Client: What is the target, and where does the binder sit?

Consultant: It is a STAS domain-containing protein from Methylocystis, possibly just one domain of it. The binder, a nanobody, sits on a mostly helical face with hydrophobic and basic side chains. All structures and binding changes here are computed, with none measured in a lab.

Client: The target sequence is: MKLEIAELDHGVLEILLSGRLDVDGALEIDEDFKNAVAGKRHVVVDLSNVDYLASLGIRTLVLGAKTASNIGGKLVVLAPQRNVEKVLRESNIDTLIPIIRDVAEVDLVFGL

The starting nanobody, numbered sequentially rather than by an antibody scheme, is: EVQLVESGGGLVQAGGSLRLSCVASGISLSSEDMAWYRQPPGNERDWVATIVDSYTILADSVKGRFTVSRDNAKNTLYLQMNSLEPEDTATYYCWDDDRKIWGQGTLVTVSS

Folding the sequences together gives this model.
């Protein structure tokens, strides 16, 4: 599991995840993910290169979303692959974390 | 002083049920991100469940068998464990993710 950080327009943090977000993958990036989200109001987690999502990975996303929410911000998920999106929706995470398809939606979802 | 105290552990036959409780003092649990972990004999602590506001997440190994909940009036976190298996034998710990505080643990032994 690989984590990369970028900045989009309007100070939006992009976190790009690559690989399997299974038990080992989630533990591997856990501290880096928490540190990246800390203090950030608008966070996009790009899942386009994630091919597997376990429950521990869902925990990572939920805790990150709560961290952003605590300072008045939001965390959203970008471009999950079909199998990963199915897991997200079946877990009802989409009621807490918006799922967007395209980077063009970023400004709208954050009201920018 | 903030304390988390687990209870409800014991010896149970495979297929049985137990409900664990974690009573907090010195804080209100209603606003805390809380979790259950377990430590099997001779192994490291493993994540079992997390509750964030009303959203609950369970480890894949316990989905469909365990449920996490809280009672704000009693300041108590619960873990309902059904269809217990010998592999569920562990010391179970309550965790406050915001304050980084562990409880003392309660031992669950599942006999075959």
């Amino acid at each position: 599991m690989k984590l990369e950080i970028a900045e989009l327009d309007h100070g939006v943090l992009e976190i790009l995840l690559s690989g399997r977000l299974d038990v080992d993958g989630a533990l591997e990036i856990d501290e880096d993910f928490k540190n990246a989200v800390a203090g950030k109001r608008h966070v996009v987690v790009d899942l386009s290169n994630v091919d597997y999502l376990a429950s521990l990975g869902i925990r990572t996303l939920v805790l990150g979303a709560k961290t952003a929410s605590n300072i008045g911000g939001k965390l959203v998920v970008l471009a999950p692959q079909r199998n990963v999106e199915k897991v997200l929706r079946e877990s009802n995470i989409d009621t807490l974390i918006p799922i967007i398809r395209d980077v063009a939606e970023v400004d709208l979802v954050f009201g920018l | 002083e903030v304390q988390l105290v687990e209870s409800g552990g014991g010896l149970v036959q495979a297929g049985g049920s137990l409900r664990l409780s974690c009573v907090a003092s010195g804080i209100s649990l209603s606003s805390e991100d809380m979790a259950w972990y377990r430590q099997p004999p001779g192994n490291e602590r493993d994540w079992v469940a997390t509750i964030v506001d009303s959203y609950t997440i369970l480890a894949d190994s316990v989905k469909g068998r365990f449920t996490v909940s809280r009672d704000n009036a009693k300041n108590t976190l619960y873990l309902q464990m059904n269809s217990l298996e010998p592999e569920d034998t562990a010391t179970y710990y309550c965790w406050d993710d915001d304050r980084k505080i562990w409880g003392q643990g309660t031992l669950v032994t599942v006999s075959s």

Tell me what D33Y with T50A does to its affinity. Asp33 in CDR1 touches target Leu63 and forms a salt bridge with target Lys66, while Thr50 in CDR2 rests against target Arg59.

Consultant: It lowers predicted affinity sharply, leaving no reliable pose. Tyrosine cannot replace the charge pair and alanine offers less surface, so either could be responsible. The starting design remains the running best.

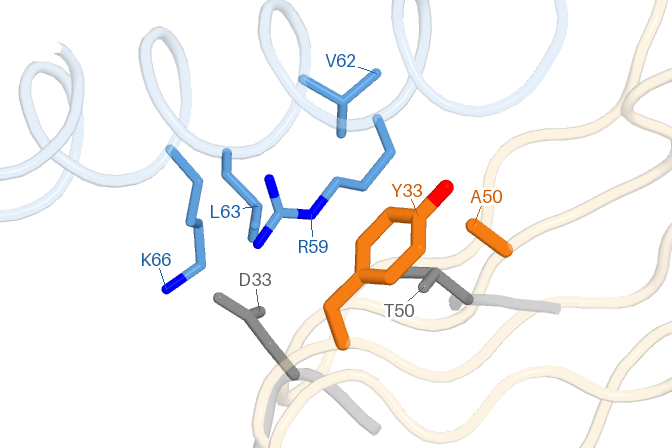
D33Y and T50A near target Arg59, Leu63 and Lys66, with old side chains gray, new ones orange and target residues blue. These views use one predicted model apiece and draw its polar contacts as dashes; the text follows the consensus of the predictions, so the two can differ.

Client: Can you tell me whether I57L with A59L damages the interface? In CDR2, Ile57 lies against target Ile58, Arg59 and Val62, and Ala59 grazes target Ser55.

Consultant: Yes, predicted binding suffers badly, and the nanobody has no clear placement. Leucine's different branching may fit poorly at 57, or its bulk may crowd 59.

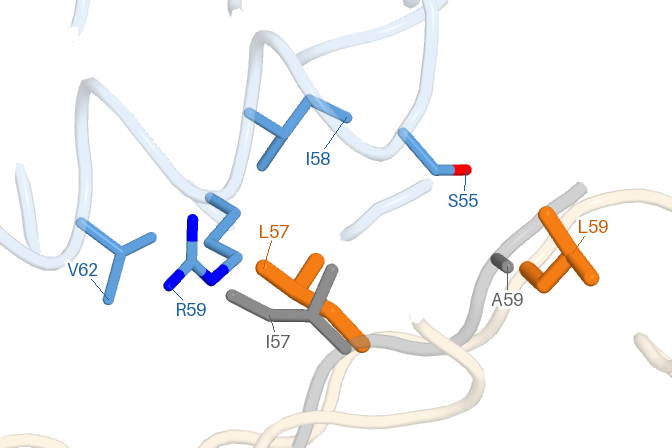
I57L and A59L beside target Ser55, Ile58, Arg59 and Val62.

Client: Tyr55 in CDR2 touches target Val62, Ile93 and Leu96 and hydrogen-bonds to the backbone of target Ser91. The binder's Leu58 backbone bonds to target Ser55. Claim: the Y55H, L58T variant and the running best bind about equally. True or false?

Consultant: False; it is predicted to bind worse. Thr58 keeps the backbone bond. His55 bonds to target Thr95 but retains only Leu96 of the old partners, so lost hydrophobic contact is a plausible cause.

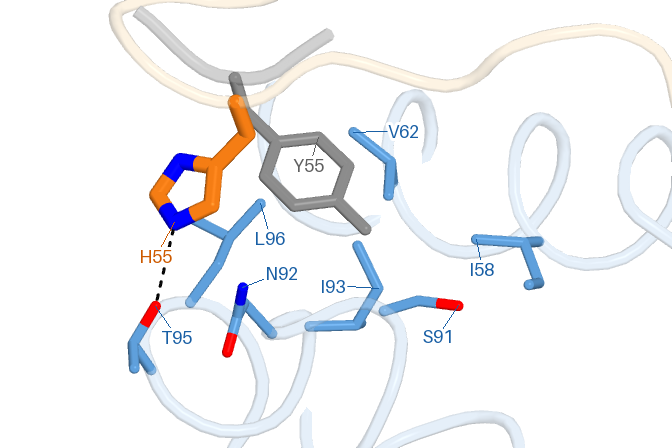
Y55H with target Val62, Ser91, Ile93, Thr95 and Leu96.

Client: Would L58I with D98N hurt how the binder sticks? Leu58 has that backbone bond, and Asp98 in CDR3 has no lasting target contact.

Consultant: No, it should help, according to the prediction. Ile58 keeps the bond and Asn98 makes no stable contact, so the contacts don't explain the gain. Both mutations enter the running best.

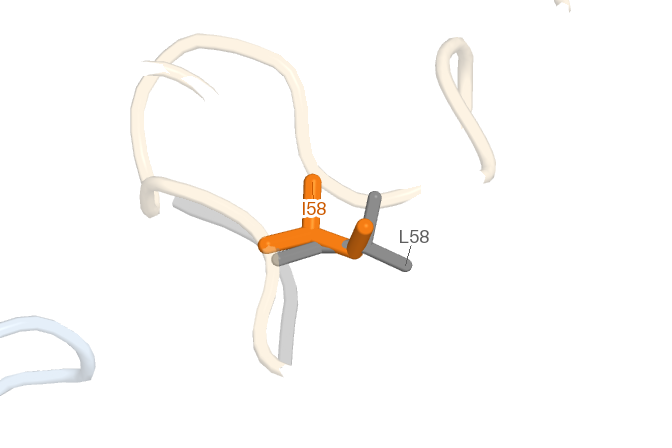
L58I, with no target residue near enough to be drawn.

Client: Rate D33I with Y55D. Asp33 pairs with target Lys66 and touches target Leu63; Tyr55 now leans on target Ile93 and Leu96.

Consultant: Very harmful to predicted binding, with no dependable pose. The variant removes a salt bridge and puts a charge by hydrophobic residues, and either may be costly.

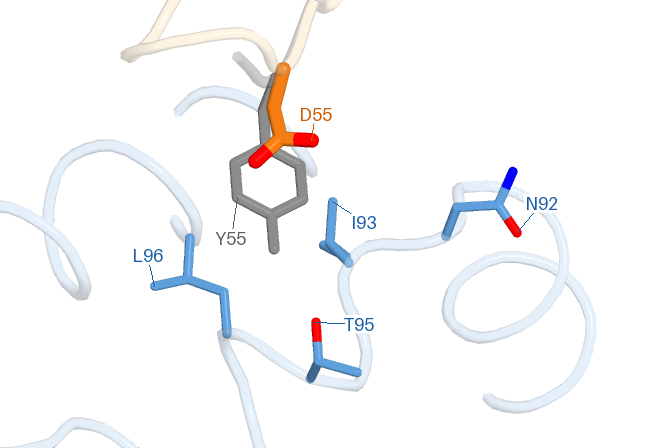
Y55D laid onto the earlier design's pose, near target Ile93 and Leu96.

Client: Tell me what Y55W alone does to affinity, replacing the ring against target Ile93 and Leu96.

Consultant: It lowers predicted affinity. Trp55 keeps both partners and adds target Asn92 and Thr95, so wider contact is not enough. Its larger ring may fit less well than tyrosine's.

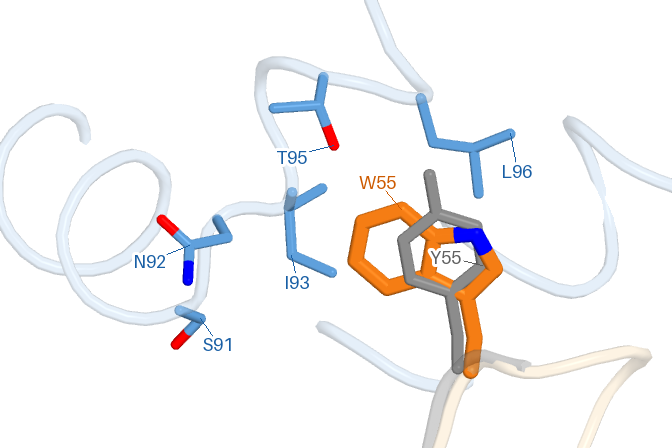
Y55W among target Asn92, Ile93, Thr95 and Leu96.

Client: Does I57W with D97A damage the interface? Ile57 touches target Ser55, Ile58, Arg59 and Val62, and Asp97 in CDR3 forms a salt bridge with target Lys34.

Consultant: Yes, predicted binding suffers greatly, and no convincing pose emerges. Tryptophan may overfill a snug spot, while alanine gives up the charge pair; their effects can't be separated here.

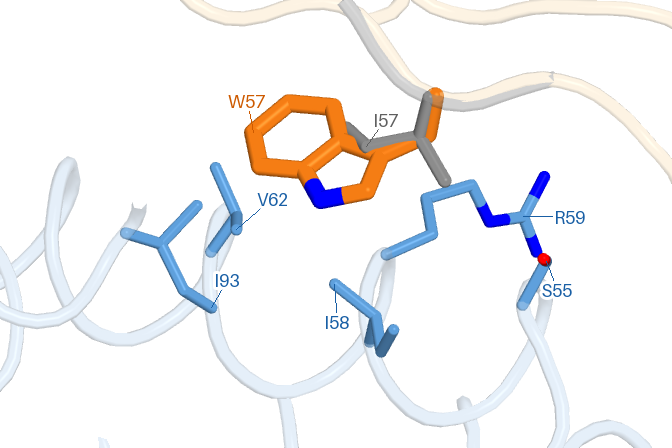
I57W laid onto the earlier design's pose, by target Ser55, Ile58, Arg59 and Val62.

Client: Ala59 brushes target Ser55, and Lys100 in CDR3 sits near the like charge of target Lys34. Claim: the A59H, K100Y variant binds about as well as the running best. True or false?

Consultant: False; it is predicted to bind far worse. His59 skims target Val23 and Ser55, and Tyr100 has no stable contact. The binder's Asp97 gains contact with target Leu63, but its Lys63 loses a hydrogen bond to target Ser55. Bulk at 59 may disturb that region, outweighing any relief from repulsion.

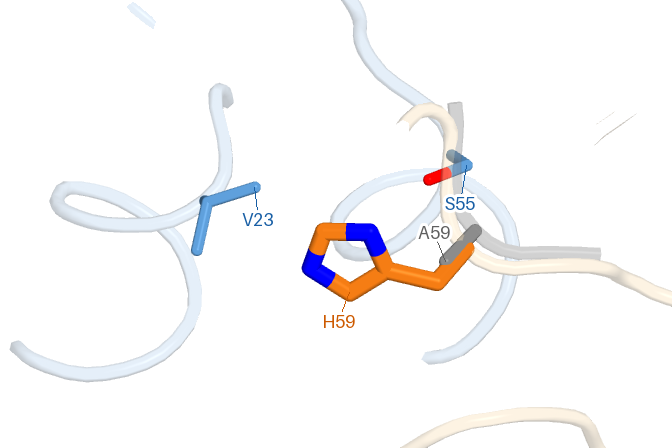
A59H next to target Val23 and Ser55.

Client: Would S31K hurt binding? Ser31 in CDR1 has no regular target contact.

Consultant: No, the prediction shows no real effect. Lys31 only grazes target Lys66, probably too lightly to matter. The running best keeps serine.

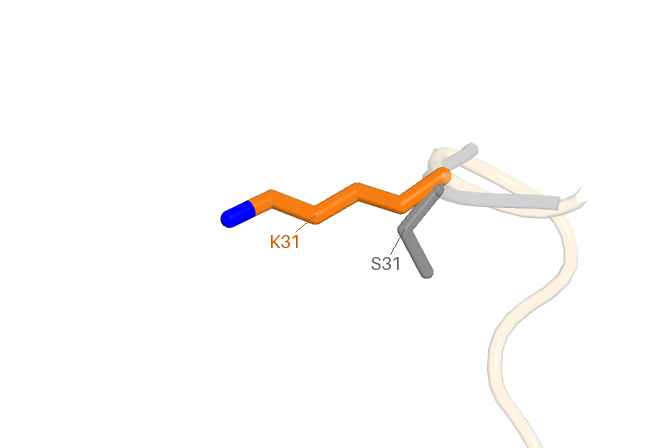
S31K, with no target residue close enough to appear.

Client: Rate Y55S, again changing the residue against target Ile93 and Leu96.

Consultant: Very harmful, by prediction, and the pose becomes uncertain. Serine keeps a hydroxyl but is probably too short and polar to cover those side chains.

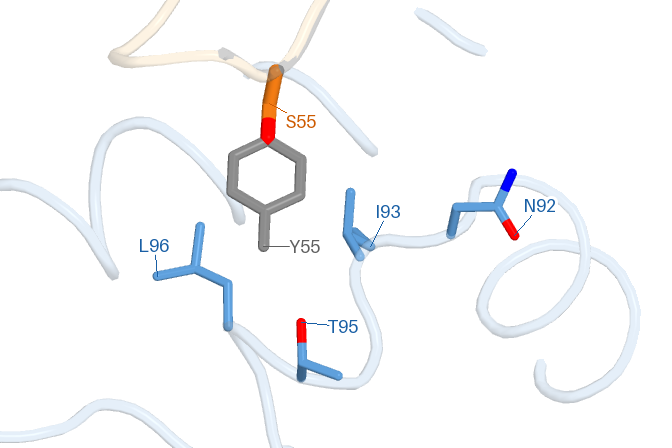
Y55S laid onto the earlier design's pose, near target Ile93 and Leu96.

Client: Tell me what D53F does to affinity. Asp53 in CDR2 lies against target Lys66 and forms a salt bridge with it.

Consultant: It lowers predicted affinity steeply. Phe53 touches target Lys66 and Leu96, and the binder's Ser31 gains a backbone hydrogen bond to that lysine. These apparently fail to repay the lost salt bridge.

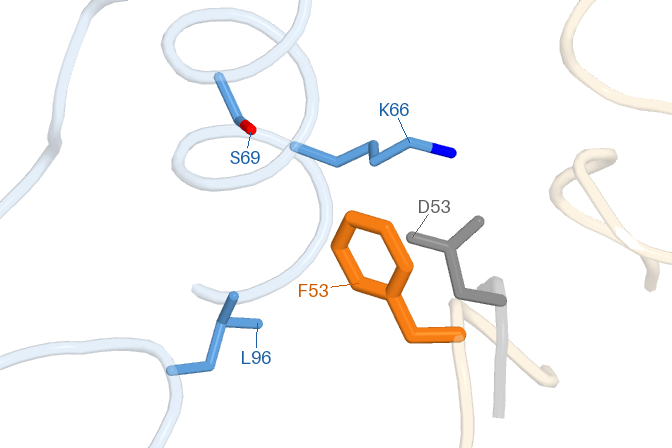
D53F with target Lys66, Ser69 and Leu96.

Client: Does S28D with D53W damage the interface? Ser28 in CDR1 has no persistent target contact, and Asp53 has its bridge to target Lys66.

Consultant: No, it is predicted to benefit binding. Trp53 spreads over target Ala65, Lys66, Ser69 and Leu96, while Asp28 makes no stable contact. The broader ring may repay the lost bridge where phenylalanine cannot, though Asp28 could contribute. Both join the running best.

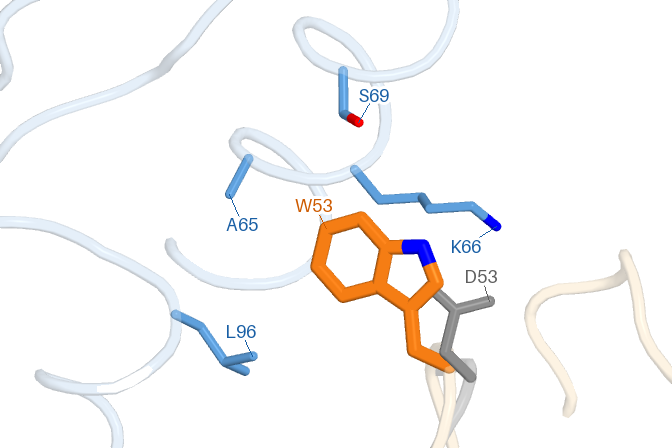
D53W against target Ala65, Lys66, Ser69 and Leu96.

Client: Asp97 pairs with target Lys34. Claim: the D97E variant and the running best bind about equally. True or false?

Consultant: False; it is predicted to bind better. Glu97 keeps the salt bridge and also touches target Leu63. Its extra methylene probably adds reach without sacrificing charge. This becomes the running best.

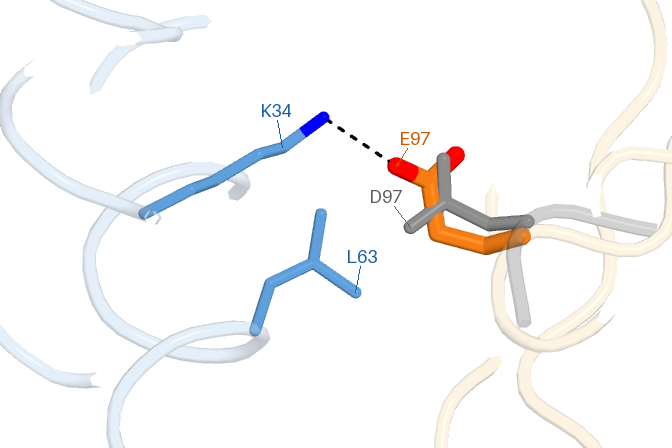
D97E with target Lys34 and Leu63.

Client: Would D33N with Y55F hurt binding? Asp33 still meets target Leu63 and Lys66. Tyr55 now touches target Ile58, Val62, Ile93 and Leu96, and hydrogen-bonds to both backbone and side chain of target Ser91.

Consultant: Yes, it's predicted to hurt a great deal, with no trustworthy pose. Both mutations roughly preserve shape, which suggests that the charge at 33, the hydroxyl at 55, or both matter.

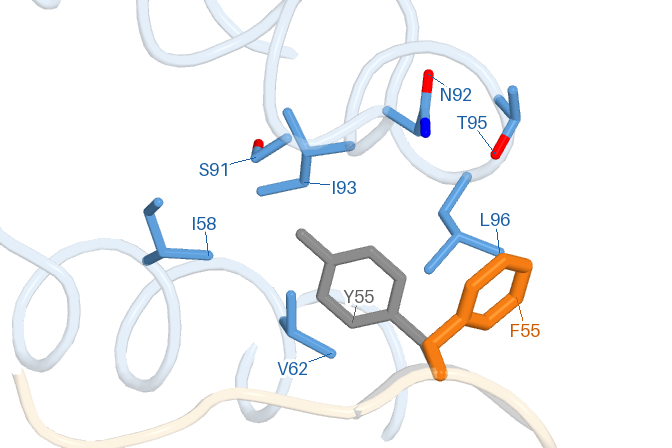
Y55F laid onto the earlier design's pose, near target Val62, Ser91, Ile93 and Leu96.

Client: Rate T50V with Y55G. Thr50 rests on target Arg59, and Tyr55 covers the hydrophobic patch beside target Ser91.

Consultant: Strongly harmful in the prediction. The nanobody takes a different pose, with Val50 on target Leu27 and Gly55 just skimming target Leu56. Losing the ring may release the original arrangement.

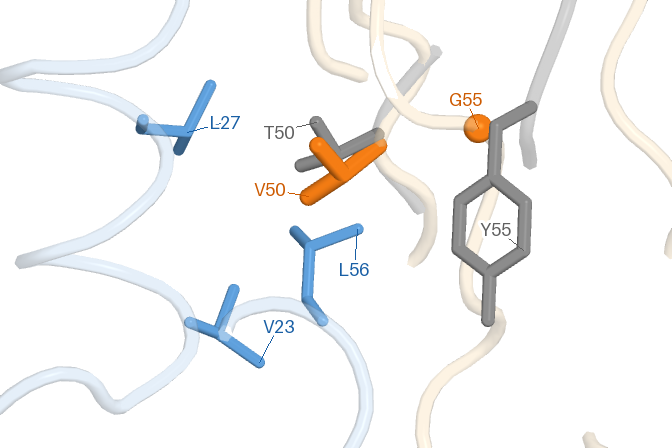
Y55G and T50V with the old binder laid onto the new pose, near target Val23, Leu27 and Leu56.

Client: Tell me what Y55G does to affinity by itself, removing the side chain on that same patch.

Consultant: It lowers predicted affinity drastically and leaves no settled pose. So this mutation suffices without T50V, presumably because glycine supplies neither the packing nor the hydroxyl.

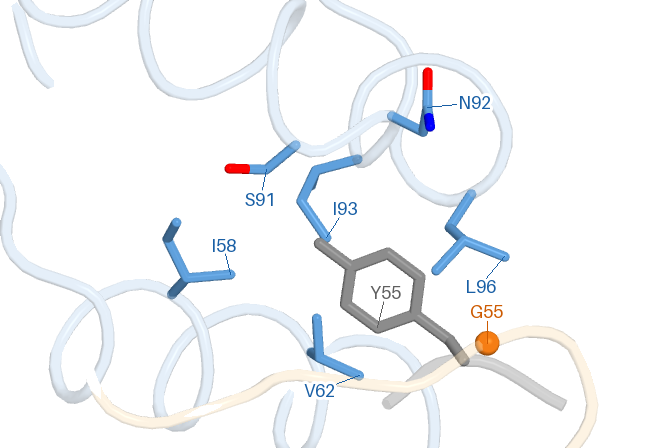
Y55G beside target Ile58, Val62, Ser91, Ile93 and Leu96.

Client: Does V52T with Y55D damage the interface? Val52 in CDR2 contacts target Val62 and Lys66, and Tyr55 has its patch and its bonds to target Ser91.

Consultant: Yes, predicted binding suffers severely, with no credible placement. Both mutations bring polar groups to hydrophobic contacts. Given the other results at 55, aspartate could account for it, so threonine's effect is unknown.

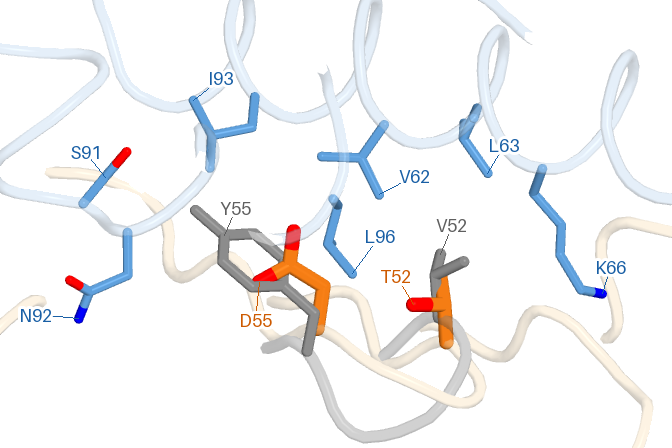
Y55D and V52T laid onto the earlier design's pose, near target Val62, Lys66, Ser91 and Ile93.

Client: Glu97 pairs with target Lys34 and touches target Leu63. Claim: the E97M variant binds about as well as the running best. True or false?

Consultant: False; it is predicted to bind much worse, without a reliable pose. Methionine has similar reach but no charge, which points to the salt bridge as the important feature.

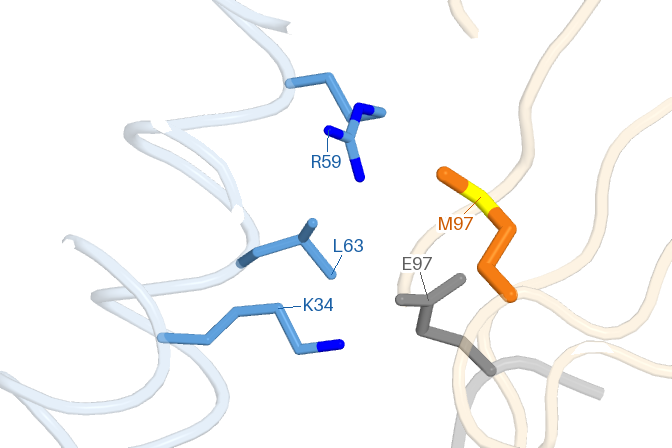
E97M near target Lys34, Arg59 and Leu63.

Client: Would V52Q with I57A hurt binding? Val52 touches target Val62 and Lys66, and Ile57 touches target Ser55, Ile58, Arg59 and Val62.

Consultant: Yes, it's predicted to hurt heavily, and the pose is unresolved. Glutamine is longer and polar, and alanine is much smaller, so either could spoil the packing around target Val62.

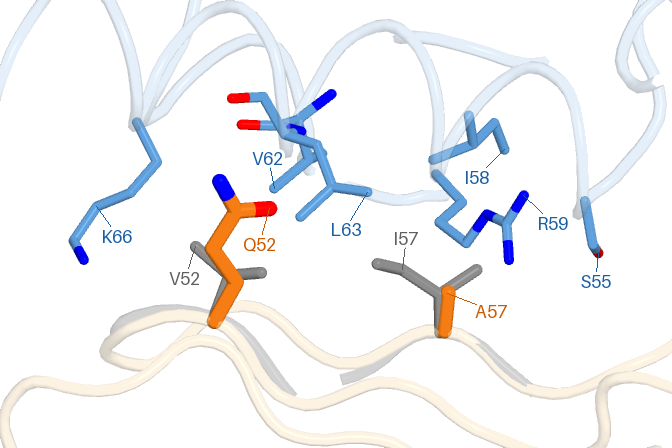
V52Q and I57A laid onto the earlier design's pose, by target Ile58, Arg59, Val62 and Lys66.

Client: Which design comes out best overall?

Consultant: The one carrying S28D, D53W, L58I, D97E and D98N. It is predicted to bind far better than the start, with a confidently modelled interface.

Its sequence is: EVQLVESGGGLVQAGGSLRLSCVASGIDLSSEDMAWYRQPPGNERDWVATIVWSYTIIADSVKGRFTVSRDNAKNTLYLQMNSLEPEDTATYYCWDENRKIWGQGTLVTVSS

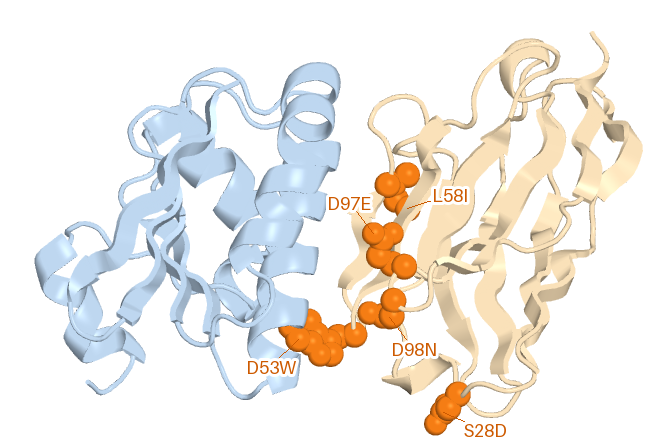
The whole final complex, with the target pale blue, the binder pale orange and side chains that differ from the start as orange spheres.

Client: What does this target want from a binder?

Consultant: The predictions favor a closely fitted hydrophobic CDR2, supported by acids facing the target's lysines. Tyrosine at binder position 55 covers target Ile58, Val62, Ile93 and Leu96 while bonding to target Ser91, and every variant replacing it fares worse. Glutamate is preferred at 97, opposite target Lys34. Tryptophan at 53, tried together with Asp28, suits the surface around target Lys66, whereas phenylalanine does not.

They also favor keeping the binder's Asp33 against target Lys66, and its compact Thr50, Val52, Ile57 and Ala59, though these change only in pairs. The framework supplies further contacts, untested by mutation: Tyr37 bonds to target Arg59, Trp47 lies on target Ser55, Leu56 and Arg59, and Asp60 and Lys63 bond to target Ser55.

The predictions argue against shrinking or enlarging the ring at 55, removing the charge at 97 and, less certainly, neutralizing 33 or adding bulk at 57 and 59.